# Side-chain substitutions in a minibinder against a response regulatory domain

The site poses a problem of mixed chemistry: a binder must cover exposed nonpolar side chains, satisfy backbone and hydroxyl groups in the adjoining loops, and accommodate nearby charges of both signs. The target is a response regulatory domain-containing protein from Candidatus Peregrinibacteria, and the binder is a 93-residue helical miniprotein.

Target sequence: MIFLIADDSAGKTLMLKTLIKKSGIEAHIVTATTTETAKQLIDSHTIDAAFVDYEMPTENGPAVIAYLRNNQPEARIALASSSDNSARQAEAMEAGAETCICTSYAPDTVEETVLNLLESWK

Starting binder sequence: GVDDLFIDDDEIDALFDNEKDKKAFKKFVSVVKRQRKKYIDEKDDSKVIRKLVKTFRKEYPDEKDISDETVSEELRYLYYAFQVLYDEYLKLQ

In silico complex, binder last:
């Protein structure tokens, strides 16, 4: 399973990688800190699943989400943002995300939400 | 120990393509690793994160270019990752 994390926060990337490992998914994780790198990875890999941040250098995350959905319609895609702003979540859903995760909630809530999502993506 | 399960230098090196960002991230990791015992039973995450930010600023006063918001967010994510690893470590005991 190839998993894309498009996020410019190294701490958030590590947290998400740790939760993917805890889920038991055998994943090859590719990471991008810019929208350009994320698109390059989408061009060179078949992406099974992705966590995409909203705030990234150059373009915001919905540009990556749309690019992935348009090029690989079977990919599982979630917005993983520190904000639960409803307009940003709607933008991500319109771009092709199937759900939105708020990573600023309490740690037990974030862990439960992410692990339940990952279980549904198996 | 549980510190051996947390991210090592090779994993940090793989996350970064420049030395400045890598060195800054290692400082965040150092603060969390050194302070985690004090807060293992603390339920108020906001209190923990505020204390981790204070410790970072005292230990690394020269990191003035990193905003308080960024310091707080990175320390929070690292603390959460470490708590997940600690829970997995306990299952193996």

All structures and binding changes described here are computed predictions, not measurements. Each mutant is built on, and compared with, the working design, meaning the most favorable sequence up to that point. Substitutions always refer to the binder, whose fourth helix supplies most of the starting interface.

## 1. Arg76His

Predicted binding after Arg76His is weaker. Arg76, in helix 4, hydrogen-bonds to the backbone of target Thr103, whereas the shorter histidine only grazes target Thr103, Ser104 and Tyr105. Binder Ala81 also loses contact with target Met15. In this setting, histidine appears not to replace the backbone bond.

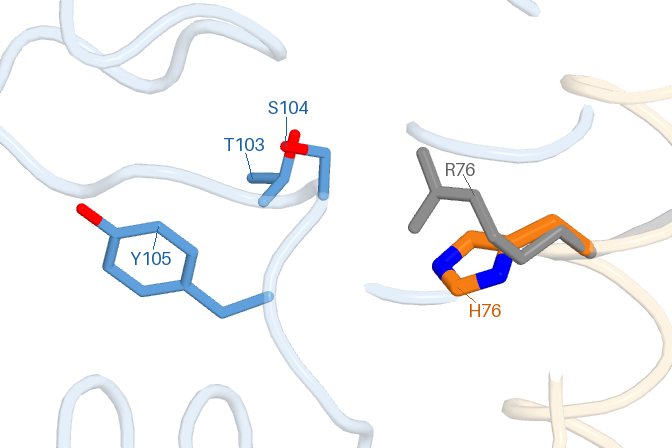
Arg76His beside target Thr103, Ser104 and Tyr105, with the old side chain in gray, the new one in orange and target residues in blue. The close-ups each come from a single predicted structure, whose polar contacts are dashed; the text follows the consensus of the predictions, so the two can differ.

## 2. Glu88Tyr

Glu88Tyr is predicted to bind more loosely than the working design. Glu88, late in helix 4, lies against target Lys22 and forms a salt bridge with it. Tyrosine keeps the contact but not the charge pairing, suggesting that the charge matters.

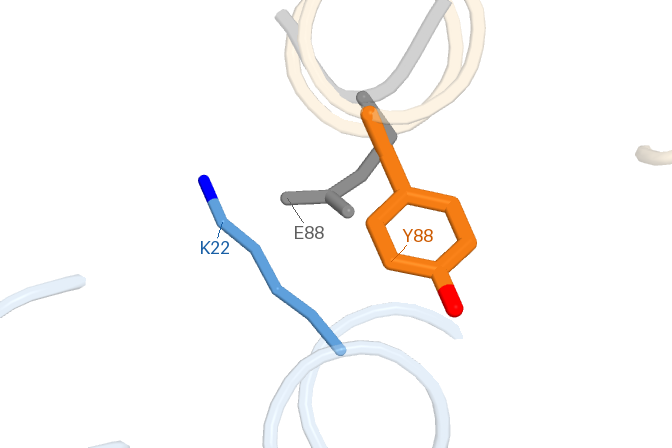
Glu88Tyr with target Lys22.

## 3. Arg76Tyr

Carrying Arg76Tyr, the binder is predicted to be impaired in binding. The hydrogen bond to the target Thr103 backbone gives way to one with the Tyr105 backbone, and the ring meets target Pro107. These contacts look reasonable and do not readily explain the loss.

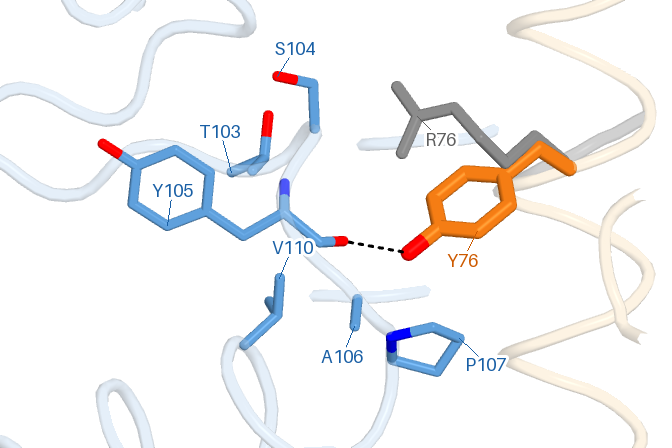
Arg76Tyr beside the target segment from Thr103 to Pro107, and Val110.

## 4. Asp45Glu

Asp45Glu makes no real difference to computed affinity and is not retained. Asp45, in helix 3, rests against target Pro107, while the longer glutamate finds no lasting partner. That contact seems to contribute little.

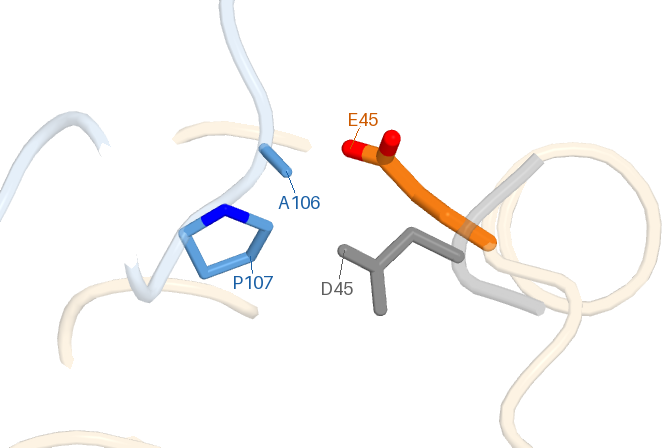
Asp45Glu with target Ala106 and Pro107.

## 5. Glu11Tyr/Ala81Tyr

With Glu11Tyr/Ala81Tyr, engagement with the target is expected to be impaired. In helix 1, position 11 trades a salt bridge with target Lys21 for contact with target Leu14. In helix 4, position 81 shifts from target Met15 to Leu14 and Thr18. Binder Arg76 gains a bond to the target Ser104 backbone, and binder Val84 leaves target Leu19. The lost charge pair, the bulky ring at 81, or both could be responsible.

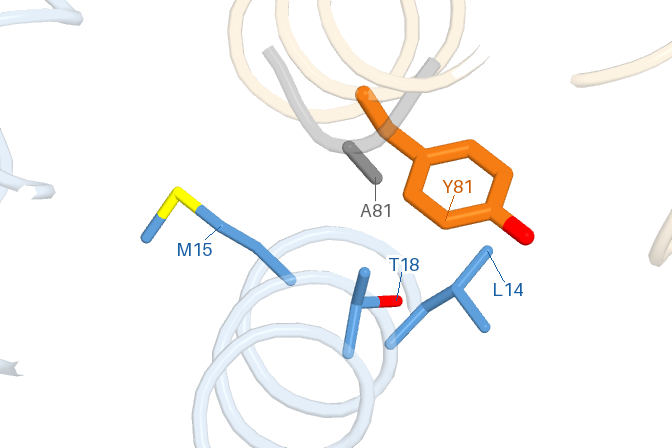
Ala81Tyr with target Leu14, Met15 and Thr18.

## 6. Glu11Lys

Modelled binding with Glu11Lys worsens. The salt bridge to target Lys21 disappears, and the new lysine makes no consistent contact. This mutant and the previous one both remove Glu11 and fare worse, consistent with a preference for an acid opposite this target lysine.

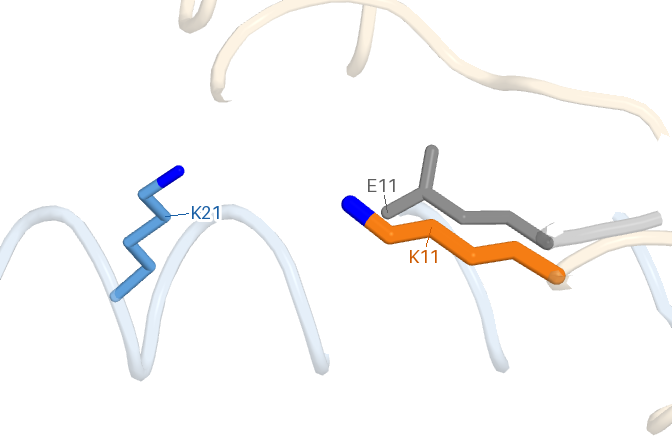
Glu11Lys with target Lys21.

## 7. Tyr80Ile

Predicted binding after Tyr80Ile is stronger, and this mutant becomes the working design. Tyr80, in helix 4, contacts target Met15 and Pro107. Isoleucine keeps both and adds target Val110, while binder Tyr79 now reaches Pro107. A compact, branched side chain apparently fits this nonpolar patch better than a phenol ring.

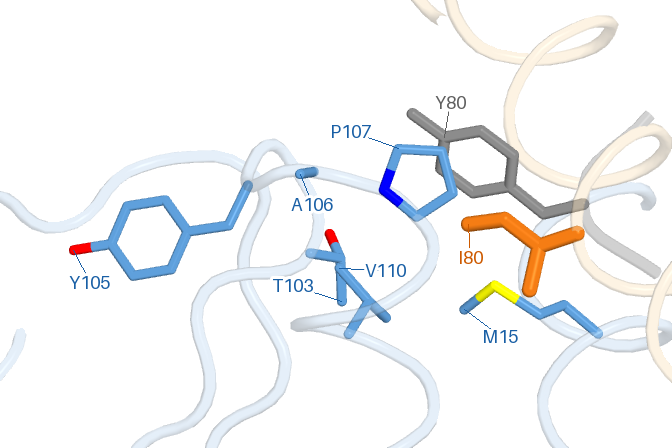
Tyr80Ile among target Met15, Thr103, Tyr105, Ala106, Pro107 and Val110.

## 8. Tyr77Ser

Tyr77Ser is expected to bind less tightly than the working design. Tyr77, in helix 4, lies against target Gly11, Lys12, Met15 and Thr103, and hydrogen-bonds to Thr103. Serine keeps the first three but loses Thr103 entirely. New contacts from binder Asp45, Ile49 and Glu73 to target Asp108, Pro107 and Ser82, respectively, do not compensate. The ring's bulk and the reach of its hydroxyl probably both help.

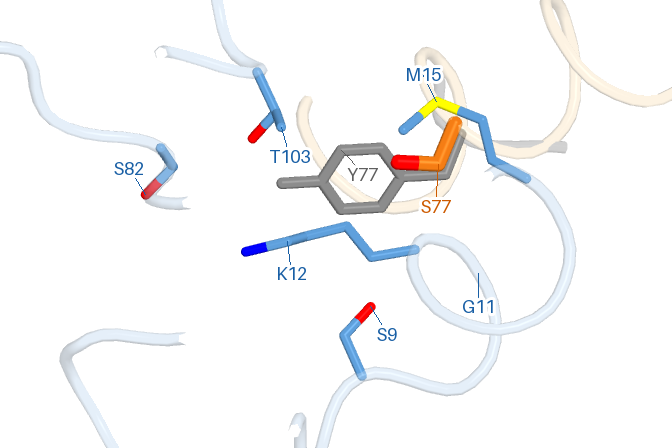
Tyr77Ser among target Ser9, Gly11, Lys12, Met15, Ser82 and Thr103.

## 9. Val84Glu

Carrying Val84Glu, the binder is severely impaired in predicted binding. Val84, in helix 4, touches target Thr18, Leu19, Lys22 and Glu111. Glutamate gains a salt bridge with Lys22, but loses Leu19 and brings its negative charge close to Glu111. Repulsion and the loss of a nonpolar side chain plausibly outweigh the new ion pair.

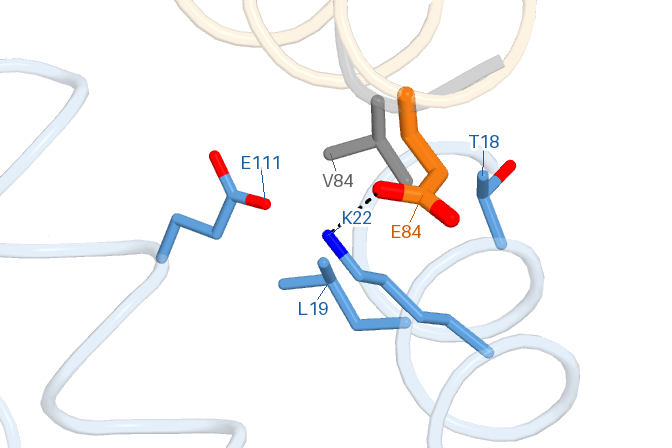
Val84Glu with target Thr18, Leu19, Lys22 and Glu111.

## 10. Glu88Ala

Glu88Ala brings a predicted loss in affinity. Alanine gives up both the salt bridge and the side-chain contact with target Lys22. With a small and a large neutral residue each faring worse, the missing carboxylate is the likely common cause.

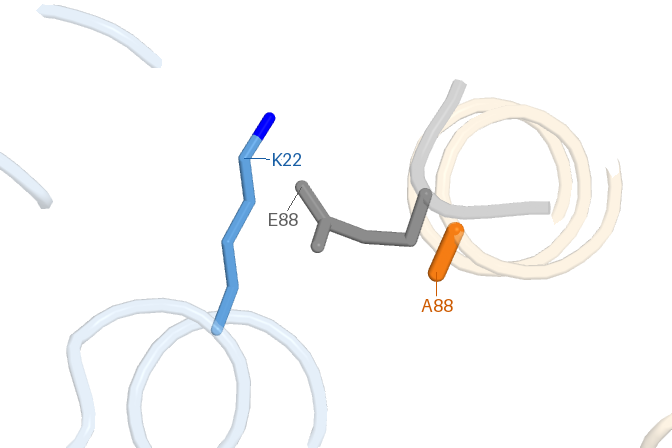
Glu88Ala with target Lys22.

## 11. Glu63Leu/Arg76His

With Glu63Leu/Arg76His, engagement is expected to be enhanced, and both substitutions enter the working design. Position 63, in a loop, has no persistent target contact as either residue. Arg76 at this stage bonds to the target Tyr105 backbone. His76 bonds to the backbones of both Thr103 and Tyr105 and lies against target Ser104 and Pro107.

The same histidine is unfavorable in mutant 1, where the binder has Tyr80 and Glu63. Its fit may therefore depend on its surroundings, but neither substitution can be credited separately.

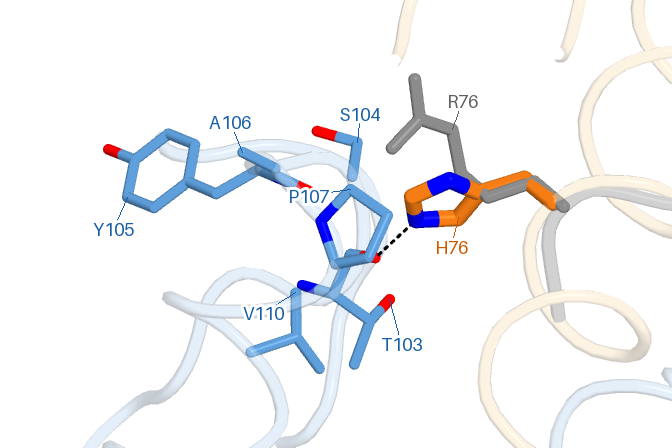
Arg76His beside the target segment from Thr103 to Pro107, and Val110.

## 12. Ala81Val

Modelled binding with Ala81Val improves, and the substitution is carried forward. Ala81 now only brushes target Met15 and Thr18, whereas valine sits against target Leu14 and Met15. Binder Leu15, His76 and Leu78 lose contacts with target Leu14, Ser104 and Gly11, respectively. A modest increase in nonpolar volume seems to fill the space against the target helix well enough to offset this.

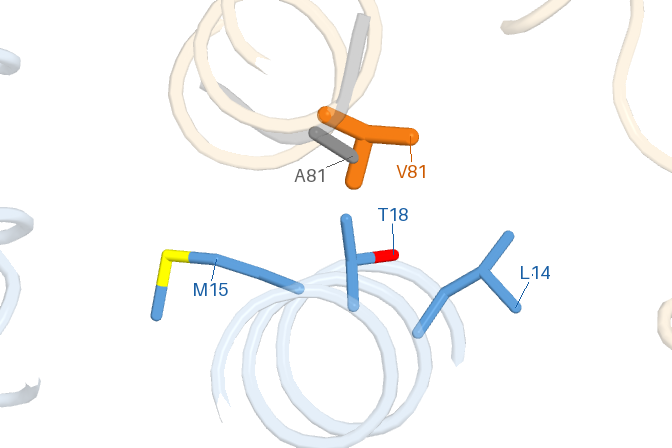
Ala81Val with target Leu14, Met15 and Thr18.

## 13. Phe25Leu

Predicted binding after Phe25Leu is weaker. Phe25, in helix 2, covers target Ala10, Gly11 and Leu14, but leucine reaches only Ala10. Among several shifts elsewhere, binder Glu11 loses its salt bridge to target Lys21. A broad ring probably suits the flat surface that alanine and glycine leave exposed.

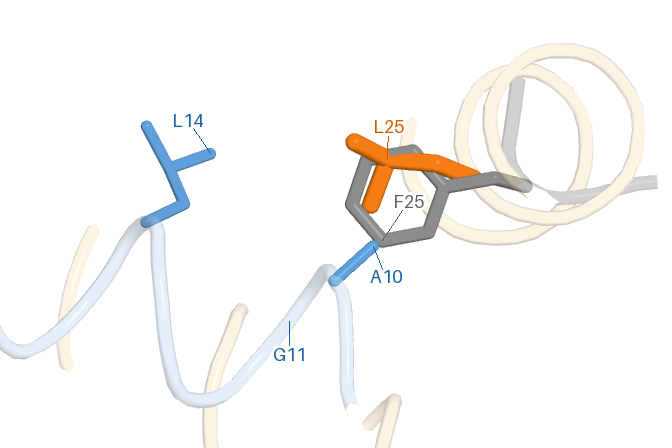
Phe25Leu with target Ala10, Gly11 and Leu14.

## 14. Glu88His

Glu88His is predicted to bind more loosely than the working design. By now Glu88 is only in marginal contact with target Lys22, and histidine makes no stable contact at all. Binder Ile7 and Leu15 also leave target Leu14 and Thr13, respectively. The local change explains little, although longer-range attraction between the acid and Lys22 would fit all three substitutions here.

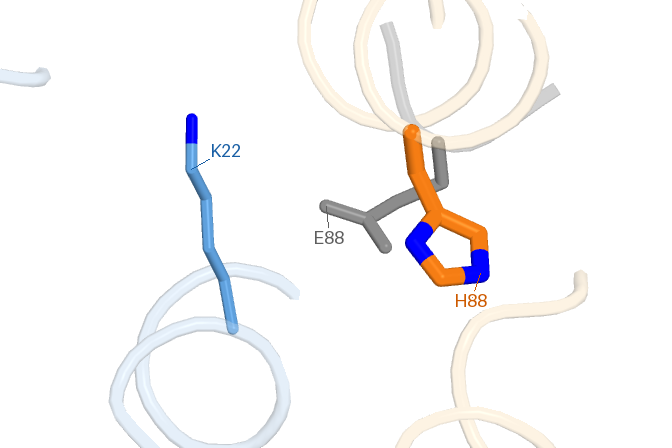
Glu88His with target Lys22.

## 15. Val84Ile

Carrying Val84Ile, the binder is about unchanged in predicted binding, so valine stays. Both residues contact target Thr18, and isoleucine exchanges target Lys22 for Leu19. The position appears to accept either branched hydrocarbon, in contrast to glutamate.

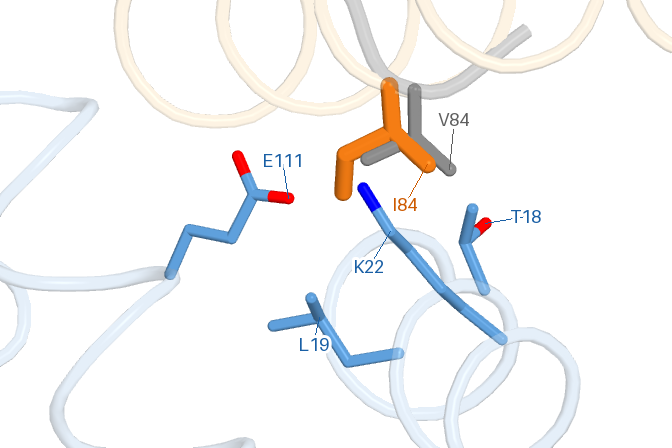
Val84Ile with target Thr18, Leu19, Lys22 and Glu111.

## 16. Asn18Asp

Asn18Asp has no real effect on computed affinity and is not retained. This binder loop position has no regular target contact before or after, so the added charge has no evident partner.

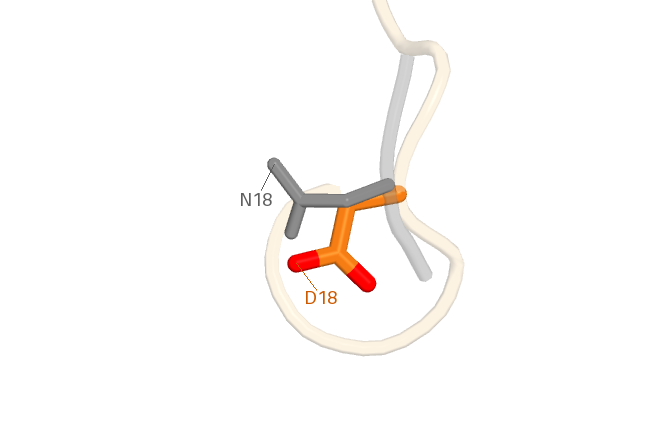
Asn18Asp, with no target residue close enough to be drawn.

## 17. Phe25Gly/Glu74Val

With Phe25Gly/Glu74Val, engagement is expected to be greatly impaired. Glycine abandons the ring's contacts with target Ala10, Gly11 and Leu14. Valine, in helix 4, cannot make the hydrogen bonds from Glu74 to target Ser9 and the Gly11 backbone. Binder Glu73 also loses its bond to target Ser82. Both substitutions strip contacts from the start of the same target helix, and their shares of the loss cannot be separated.

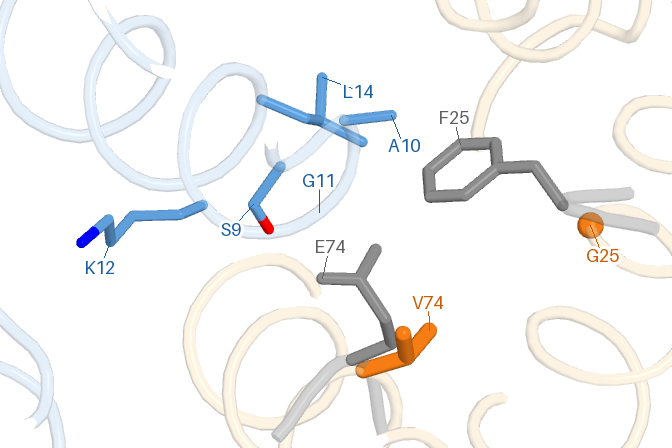
Phe25Gly/Glu74Val with target Ser9, Ala10, Gly11, Lys12 and Leu14.

## 18. Glu11Arg/Glu74Tyr

Modelled binding with Glu11Arg/Glu74Tyr worsens sharply. Arginine forfeits the salt bridge to target Lys21 and only skims target Leu14. Tyrosine lies against target Gly11 but makes neither hydrogen bond of Glu74. Binder Glu73 and His76 lose bonds to target Ser82 and Thr103, respectively, although binder Asp87 gains a salt bridge with target Lys22. Both large losses involving position 74 point to its carboxylate, but neither mutant isolates it.

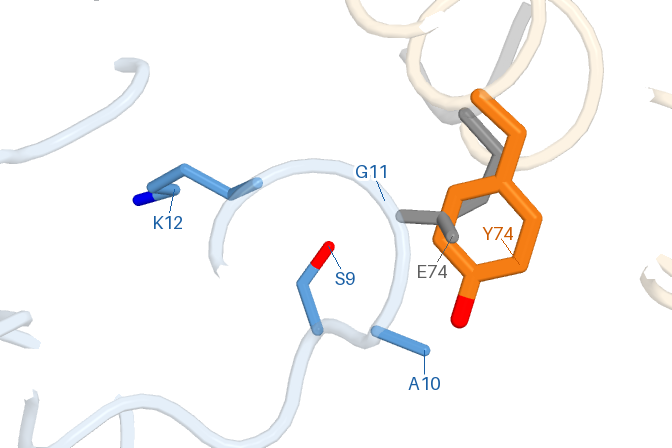
Glu74Tyr with target Ser9, Ala10, Gly11 and Lys12.

## The resulting design

The best design overall is mutant 12, which carries Glu63Leu/Arg76His/Tyr80Ile/Ala81Val. It is predicted to bind far better than the starting binder, and its interface is modelled with confidence.

Final binder sequence: GVDDLFIDDDEIDALFDNEKDKKAFKKFVSVVKRQRKKYIDEKDDSKVIRKLVKTFRKEYPDLKDISDETVSEELHYLYIVFQVLYDEYLKLQ

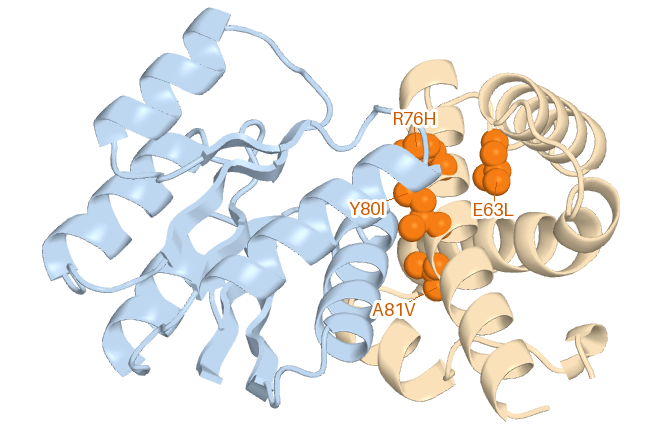
The whole final complex, with the target in pale blue, the binder in pale orange and the side chains that differ from the start as orange spheres.

## What the target wants from a binder

The predictions favor branched nonpolar side chains along binder helix 4: isoleucine at 80 against target Met15, Pro107 and Val110, valine at 81 against target Leu14 and Met15, and valine or isoleucine at 84 against target Thr18. Aromatic rings are preferred at 25, over target Ala10 and Gly11, and at 77, where tyrosine also bonds to target Thr103.

Around this core, they favor glutamates at binder positions 11 and 88, facing target Lys21 and Lys22. Glu74 is probably also worth keeping, since a carboxylate suits the hydroxyl of target Ser9 and the backbone amide of Gly11. Histidine at 76 can bond to the backbone of the target's Thr103 to Tyr105 loop, but is favored only in the design that also has Ile80 and Leu63.

The changes to avoid, on this computed evidence, are an acid at binder position 84 near target Glu111, a positive charge at 11, removal of the acid at 88, and smaller side chains at 25 or 77.